The starting design was a 63-residue minibinder that laid its first helix across MhqR, an HTH-type transcriptional regulator from Bacilli, with its second helix lending support. All effects on binding described here were estimated from computed structures, and none was tested experimentally.

Target sequence: MNEKEARIKAFTVFIKSSQSVQKLIKQDFLKKEINLNEYAVMELLYHKGDQPIQSIGKKILMGGGSITYIIDKLEKKGFLYRNPCPEDRRVMFACITEDGKQYMDTRVVEQEALINTIFDEWDDHEVEDAINLLKRIGLHAESLLK

Starting binder: SYEELRRIRSFFFYYVALQEIFQNKWGNVDLDKLSEEEFAEYMQNLSELQEAQAELNEMAADV

The predicted pose of the binder on its target:
Amino acid sequence: MNEKEARIKAFTVFIKSSQSVQKLIKQDFLKKEINLNEYAVMELLYHKGDQPIQSIGKKILMGGGSITYIIDKLEKKGFLYRNPCPEDRRVMFACITEDGKQYMDTRVVEQEALINTIFDEWDDHEVEDAINLLKRIGLHAESLLK
Amino acid sequence: SYEELRRIRSFFFYYVALQEIFQNKWGNVDLDKLSEEEFAEYMQNLSELQEAQAELNEMAADV
């Protein structure tokens, strides 16, 4: 393999590997108790705290009735509850429950396990080499953005 | 730190979820055939996805 061919192949493999990892993550969402839309709501509440339902809908790309339906499903599962804003009756907050927090704690562990399986037969030296090579690609590309 | 990497990884899963939500909603849509209202919604959704990507990049800036 000549030098130009090897560089194009390295680039191609890098892009394909990223796409494959993201596909694995997308497939994992299909196997869980809550669906993709519900997960996005739960992630926001878990990490950013109580929020107006309208704001959640905007952030997860779901308007009007779509966000209400998602919130209803999560409330029925016991993962969040509604809390009216005392200062403005038009504002309703979604708040994560203790059961919702425990569910997301479990999801965090499962996500780590999924990522670890990508490196199952790797030794520490191989992981370190991958880190260093990927950083060289990324840092050099960033230096060229001027 | 391990906790910073865990948070970045968690947010990346969230970002992948948003990408899939966007793809499910708009991925098979002919943009030229959208109404003005539909196109405005598309642009708003794209803006939110781009903001999430920017947040992820900021979280990972020192990695």
């Amino acid at each position: 393999m000549n030098e130009k061919e090897a560089r194009i192949k390295a680039f191609t493999v890098f892009i394909k590997s990223s796409q494959s990892v993201q596909k694995l993550i997308k497939q994992d969402f299909l196997k869980k108790e809550i669906n993709l839309n519900e997960y996005a709501v739960m992630e926001l509440l878990y990490h950013k705290g109580d929020q107006p339902i309208q704001s959640i809908g905007k952030k997860i790309l779901m308007g009007g009735g779509s966000i209400t339906y998602i919130i209803d499903k999560l409330e029925k599962k016991g993962f969040l509850y509604r809390n009216p804003c005392p200062e403005d009756r038009r504002v309703m907050f979604a708040c994560i429950t203790e059961d919702g927090k425990q569910y997301m704690d479990t999801r965090v562990v499962e996500q780590e396990a999924l990522i670890n399986t990508i490196f199952d037969e790797w030794d520490d030296h191989e992981v370190e080499d991958a880190i260093n090579l990927l950083k060289r690609i990324g840092l050099h590309a960033e230096s060229l953005l001027k | 730190s391990y906790e910073e990497l865990r948070r970045i990884r968690s947010f990346f899963f969230y970002y992948v979820a948003l990408q899939e939500i966007f793809q499910n909603k708009w991925g098979n849509v002919d943009l030229d055939k959208l109404s003005e209202e539909e196109f405005a919604e598309y642009m708003q959704n794209l803006s939110e996805l781009q903001e999430a990507q920017a947040e992820l990049n900021e979280m990972a800036a020192d990695v």

Near the start of the binder's first helix, Tyr2, Arg6 and Arg9 made polar contacts around the target's Gln111 and Glu112. Midway along, Phe13, Val16 and Ala17 covered a hydrophobic target surface including Ile25, Phe29 and Leu36, while binder Tyr14 lay beside target Glu43. Further on, binder Leu18 met target Ile60, and both helices gathered around Leu61 in a target loop. This design was the first reference, the running best against which a trial was judged.

In trial 1, R7K and F22L were expected to leave the complex about as stable as before. Binder position 7 stayed positive and still only grazed target His47, while Leu22 rested against target Leu61 as phenylalanine had, suggesting that this contact needed no aromatic ring. Neither swap was kept.

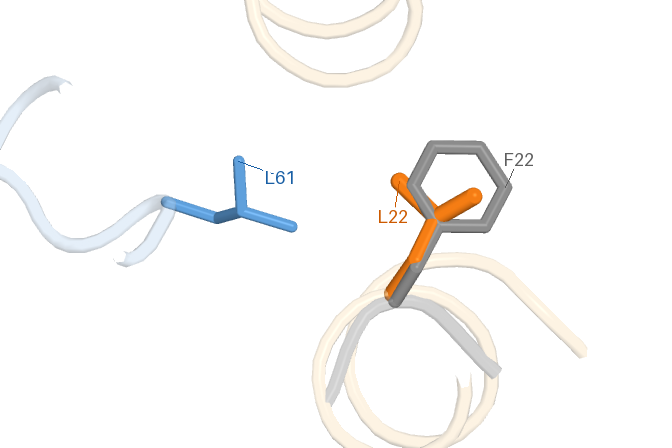
F22L beside target Leu61, with the old side chain gray, the new one orange and target residues blue. Dashes in these pictures mark polar contacts in a single prediction; the text goes by what most predictions agree on, which may be fewer bonds.

Trial 2, F11L with F13I, seemed not to matter for predicted binding. Binder position 11 lost only a glancing touch with target Glu43. Ile13 kept the target's Ile25 and Gln111 and traded Phe29, Leu114 and Ile115 for Tyr39, so a smaller hydrophobic residue apparently sufficed. The reference stood.

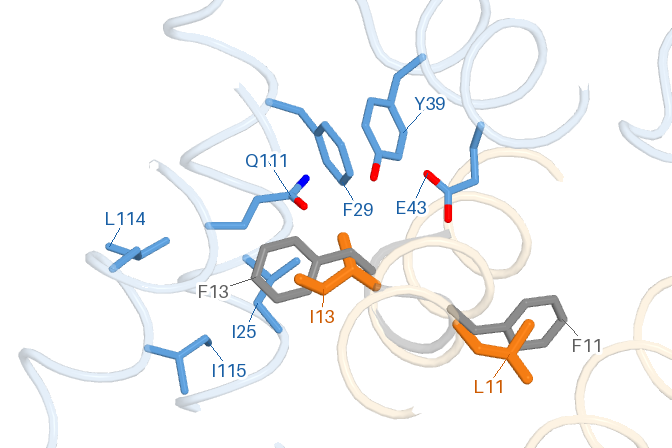
F13I and F11L with target Ile25, Phe29, Tyr39, Glu43 and Gln111.

After E20K and N45S in trial 3, predicted affinity was reduced. Binder Glu20 had formed a salt bridge with target Lys26, and lysine put a like charge in its place. Ser45 still touched target Leu61, but binder Lys25 lost its hydrogen bond to that residue's backbone. Either loss could have contributed, and both swaps were dropped.

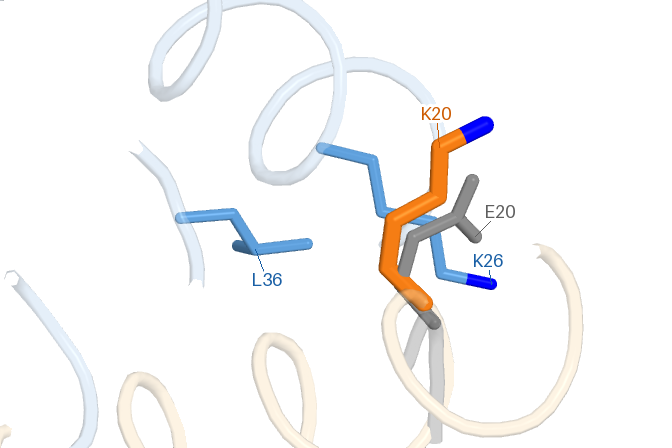
E20K with target Lys26 and Leu36.

Trial 4 combined F13Y and A17F, giving a binder predicted to be far looser than the reference. Tyr13 hydrogen-bonded to the backbone of target Gln111 but left Phe29 and Leu114. Phe17 reached only the target residues that alanine already had, so its bulk may have pushed the helix outward. The pair was discarded.

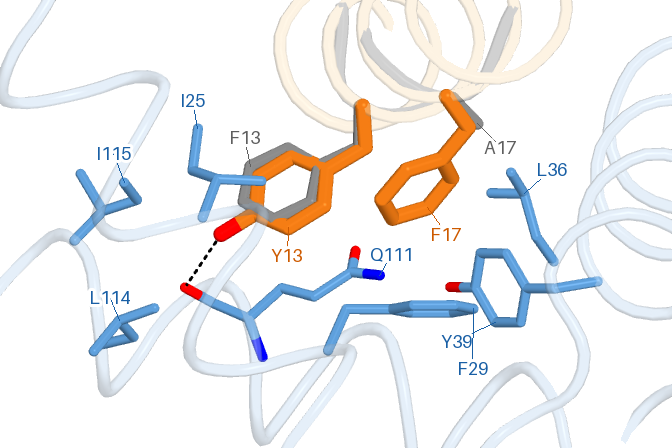
F13Y and A17F among target Phe29, Leu36, Tyr39, Gln111 and Leu114.

With E20Y and N45K in trial 5, modelled binding moved sharply downward. Tyr20 lay against target Lys26 but could not pair with its charge. Lys45 stayed on target Leu61, whose backbone again lost the hydrogen bond from binder Lys25. The same two positions had changed in trial 3, so their effects remained entangled. Neither swap was retained.

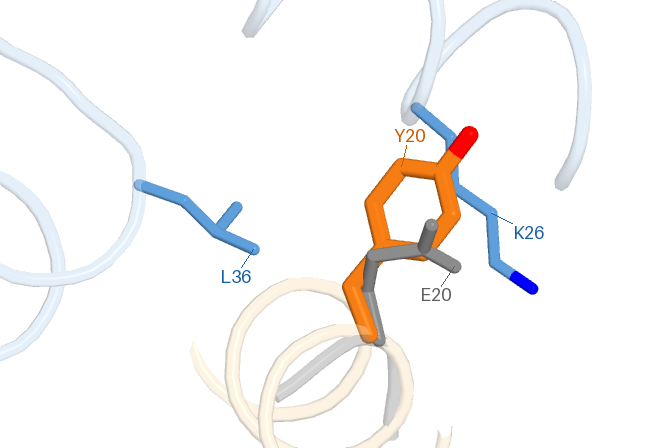
E20Y beside target Lys26 and Leu36.

In trial 6, F13D and E48L were expected to weaken the complex greatly, and were dropped. Asp13 abandoned the ring's hydrophobic contacts, touched target Tyr39 and sat close to the negative Glu43. Burying a carboxylate is costly, especially near another, which offers a likely explanation. Binder Leu48 also lost glutamate's contact with target Lys58.

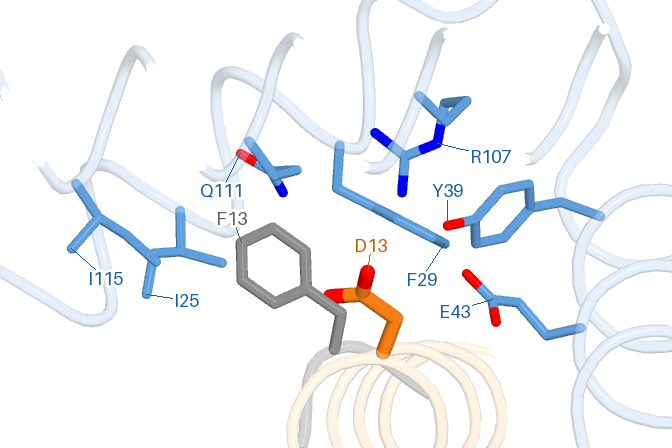
F13D amid target Ile25, Phe29, Tyr39, Glu43 and Gln111.

Trial 7, F13I with E20N, appeared to make little difference to computed binding. Isoleucine was again tolerated, this time retaining target Phe29. Asn20 kept target Leu36 but lost the bridge to Lys26, while binder Ile21 gained target Met62. The bridge therefore seemed dispensable here, and its loss alone was a doubtful explanation for trials 3 and 5. The reference stayed.

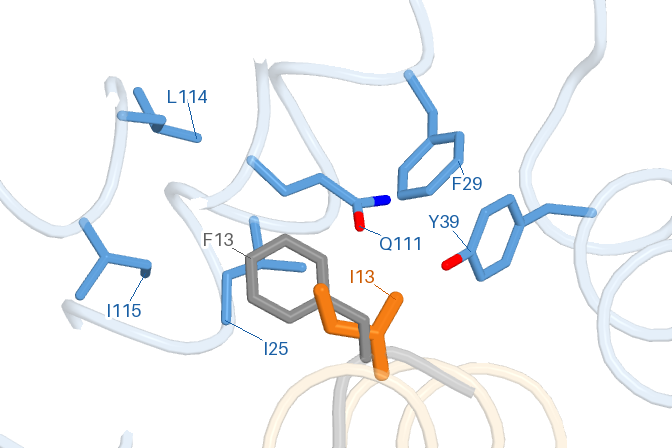
F13I with target Ile25, Phe29, Tyr39 and Gln111.

Following L18G and N24A in trial 8, predicted affinity fell steeply. The variant could not be placed reliably on the target, so its contacts were unknown. Binder Leu18 had rested on target Ile60, whereas Asn24 had only brushed target Leu36. Glycine removes the side chain and tends to destabilize helices, making it the likelier cause. Both swaps were discarded.

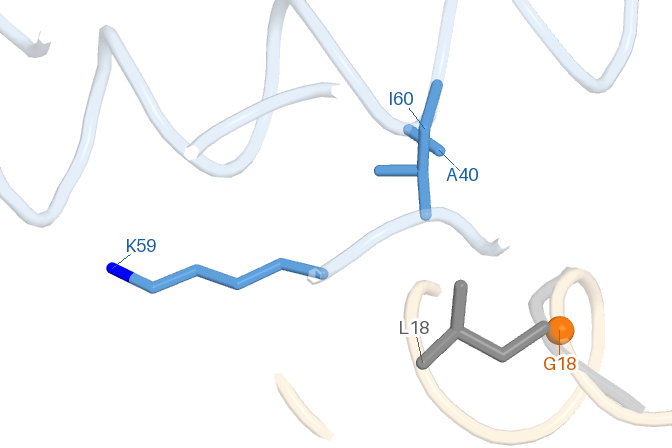
L18G, laid onto the earlier design's pose, with target Ala40, Lys59 and Ile60.

Trial 9 introduced R9L and V16I, and the binder was predicted to be tighter than the reference. Binder Arg9 had hydrogen-bonded to target Gln111 and the Val108 backbone; leucine instead lay against the target's Glu112 and Ile115. A nonpolar side chain may have been cheaper to bury there. Ile16 kept target Ile25 and Lys26 and added Gln22, which binder Phe12 released. Both swaps were carried forward in the new reference.

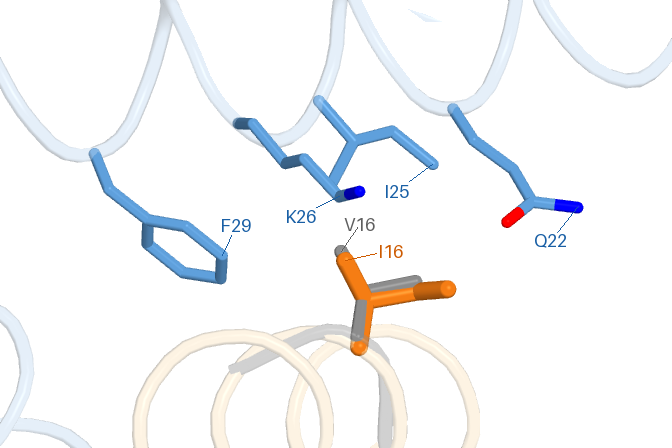
V16I with target Gln22, Ile25, Lys26 and Phe29.

With L18E and E55K in trial 10, modelled binding dropped far below the reference, and no trustworthy arrangement of the complex emerged. One swap put charge where leucine had met target Ile60, and the other reversed the charge that had paired with target Lys48. Both were plausible liabilities, and neither was kept.

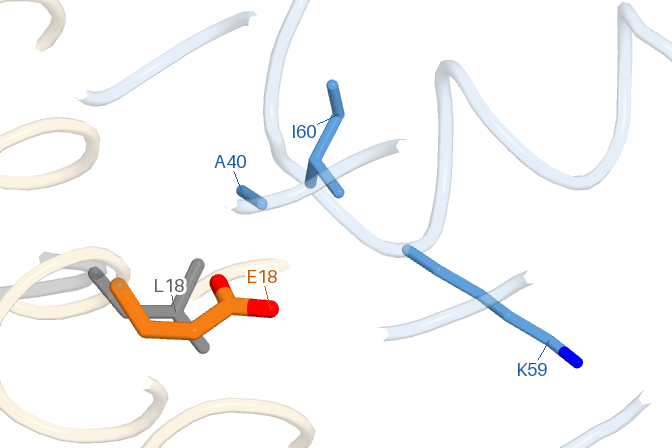
L18E with target Ala40, Lys59 and Ile60.

In trial 11, Y14F and L18E were expected to weaken the complex severely. Phe14 lost tyrosine's contact with target Leu44, Glu18 shifted from target Ile60 to Leu61, and binder Ala17 left target Leu36 and Tyr39. This second setback with glutamate suggested that position 18 needed a hydrophobic residue, although the swap was never tried alone. The reference held.

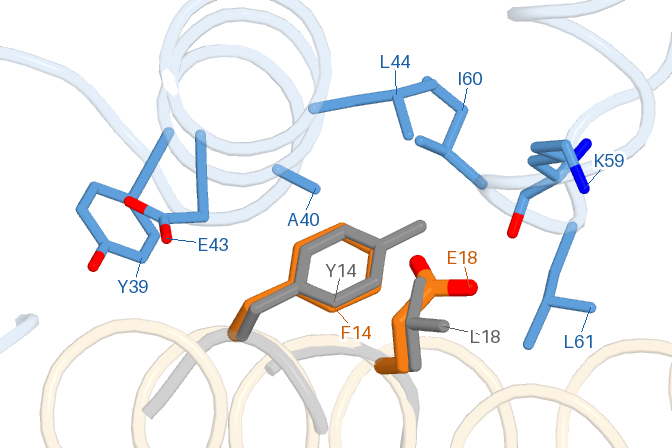
Y14F and L18E with target Tyr39, Glu43, Leu44, Ile60 and Leu61.

Trial 12, I16V with N28G, seemed neutral for predicted binding. The restored valine exchanged target Gln22 for Phe29, and binder position 28, in a loop, made no lasting target contact either way. Since undoing V16I cost little, R9L probably supplied most of the gain in trial 9. The reference kept Ile16 and Asn28.

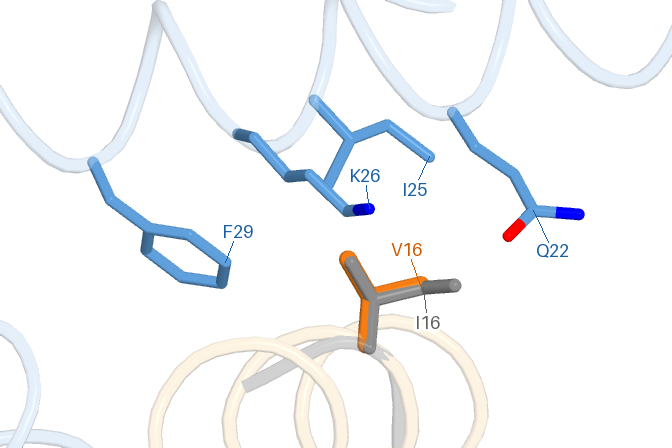
I16V beside target Gln22, Ile25, Lys26 and Phe29.

After R6M and L9Y in trial 13, computed affinity declined. Met6 touched target Val108 and Glu112 but could not replace arginine's salt bridge to the latter, and Tyr9 lost leucine's contact with target Ile115. Either the missing charge pair or the poorer hydrophobic fit could have been responsible. Both swaps were set aside.

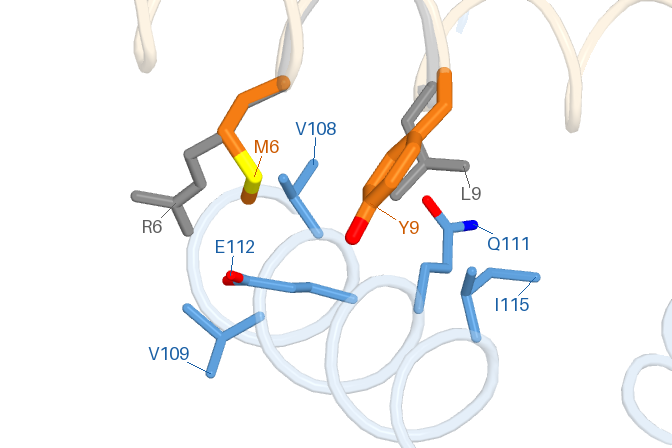
L9Y and R6M with target Val108, Gln111, Glu112 and Ile115.

Trial 14 paired L18F with E20Q, yielding a binder predicted to be much looser. Phe18 spread across the target's Lys59, Ile60 and Leu61, but binder Ile21 lost target Leu61 and binder Glu48 lost target Lys58. Gln20 gave up the salt bridge, a loss tolerated in trial 7, so crowding by the ring seemed the likelier problem. The reference was unchanged.

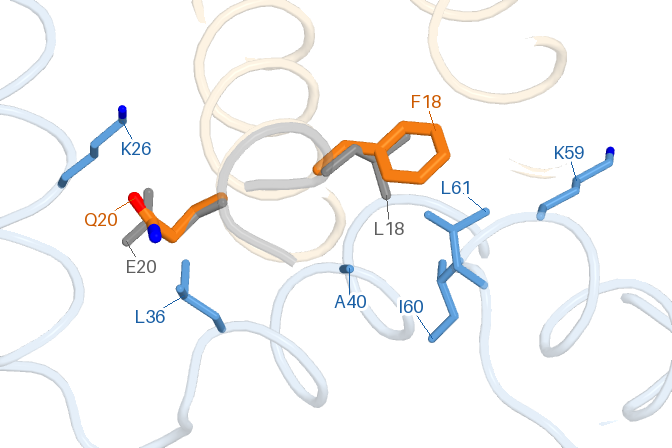
L18F and E20Q with target Lys26, Leu36, Lys59, Ile60 and Leu61.

With A17N and K25F in trial 15, modelled binding went steeply down. Asn17 hydrogen-bonded to the backbone of target Leu36, but it brought a polar group into a hydrophobic spot, and binder Phe13 left target Phe29. Phe25 lost lysine's hydrogen bond to the target Leu61 backbone and found no steady replacement. The new bond apparently could not offset these costs, and the pair was dropped.

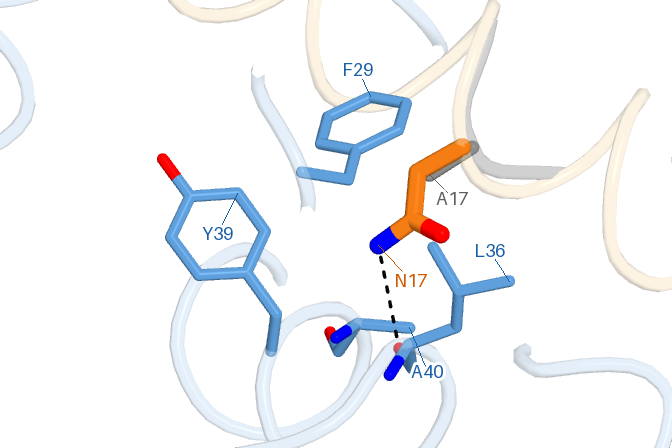
A17N among target Phe29, Leu36, Tyr39 and Ala40.

In trial 16, Y14H and A17W were expected to leave the complex far weaker. His14 kept target Glu43 but lost Ala40 and Leu44. Trp17, despite its size, gained no partner and lost target Tyr39. Every replacement of binder Ala17 had been larger and had accompanied a large predicted loss, hinting at a tight space, though each came with another swap. Neither swap survived.

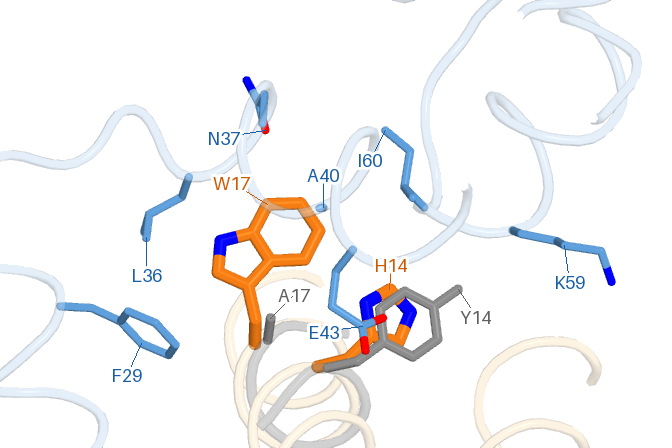
A17W and Y14H with target Phe29, Leu36, Ala40 and Glu43.

Trial 17, Q44E with A61K, appeared to have little effect on predicted binding. Binder position 44 lost a faint contact with target Lys58, and binder position 61 had no stable partner before or after. Both were probably too peripheral for their charges to matter, and the reference remained.

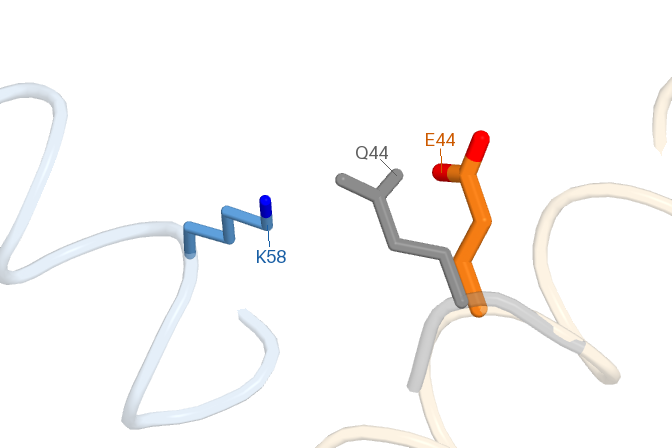
Q44E with target Lys58.

After I21F and E55K in trial 18, predicted affinity was greatly reduced. Phe21 left target Leu61 for Met62 and Gly63, and the disturbance spread, with the binder's Phe13, Tyr14 and Ala17 losing the target's Phe29, Leu44 and Tyr39, respectively. Lys55 also forfeited the salt bridge to target Lys48. Bulk and charge reversal could not be separated as causes, and both swaps were discarded.

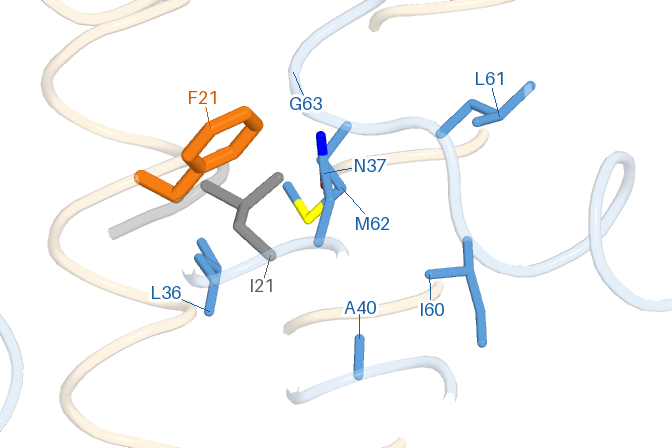
I21F with target Leu36, Leu61, Met62 and Gly63.

Trial 19 brought Y2R and Y14R, and the binder was predicted to hold more tightly than the reference. Arg2 turned a hydrogen bond with target Glu112 into a salt bridge. Arg14 preserved tyrosine's packing against the target's Ala40, Glu43 and Leu44 while adding a bridge to Glu43, as arginine's long stem and charged tip allow. Better charge matching probably explained the gain, though neither swap was isolated. Both were kept.

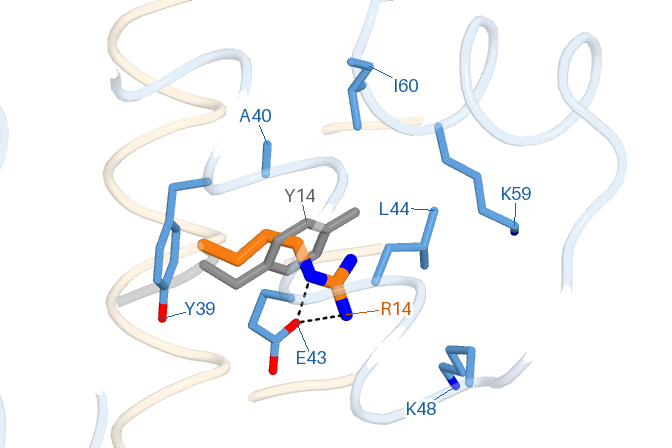
Y14R with target Tyr39, Ala40, Glu43 and Leu44.

That variant was the best design overall, carrying Y2R, R9L, Y14R and V16I. Its interface was modelled with confidence, and it was predicted to bind better than the start.

Final binder: SREELRRILSFFFRYIALQEIFQNKWGNVDLDKLSEEEFAEYMQNLSELQEAQAELNEMAADV

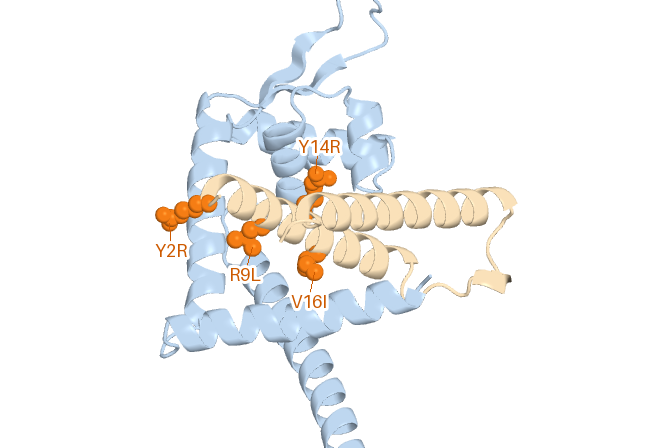
The final complex, with the target pale blue, the binder pale orange and side chains that differ from the start as orange spheres.

Against MhqR, the predictions favored a helix with a closely fitted hydrophobic face and positive charges beside the target's glutamates. That meant arginine at binder positions 2 and 6 for target Glu112, and at position 14 for target Glu43. The binder's hydrophobic face fared best with leucine at 9, phenylalanine or isoleucine at 13, valine or isoleucine at 16, a small alanine at 17, leucine at 18 and isoleucine at 21, while 22 accepted phenylalanine or leucine. Around it, the best design retained Lys25 for the target's Leu61 backbone, Glu55 for target Lys48 and Glu20 for target Lys26, although asparagine was tolerated at 20. With the caution that swaps always came in pairs, the predictions disfavored acidic residues at 13 or 18, glycine at 18, added bulk at 17, 18 or 21, and positive charges facing the target's lysines.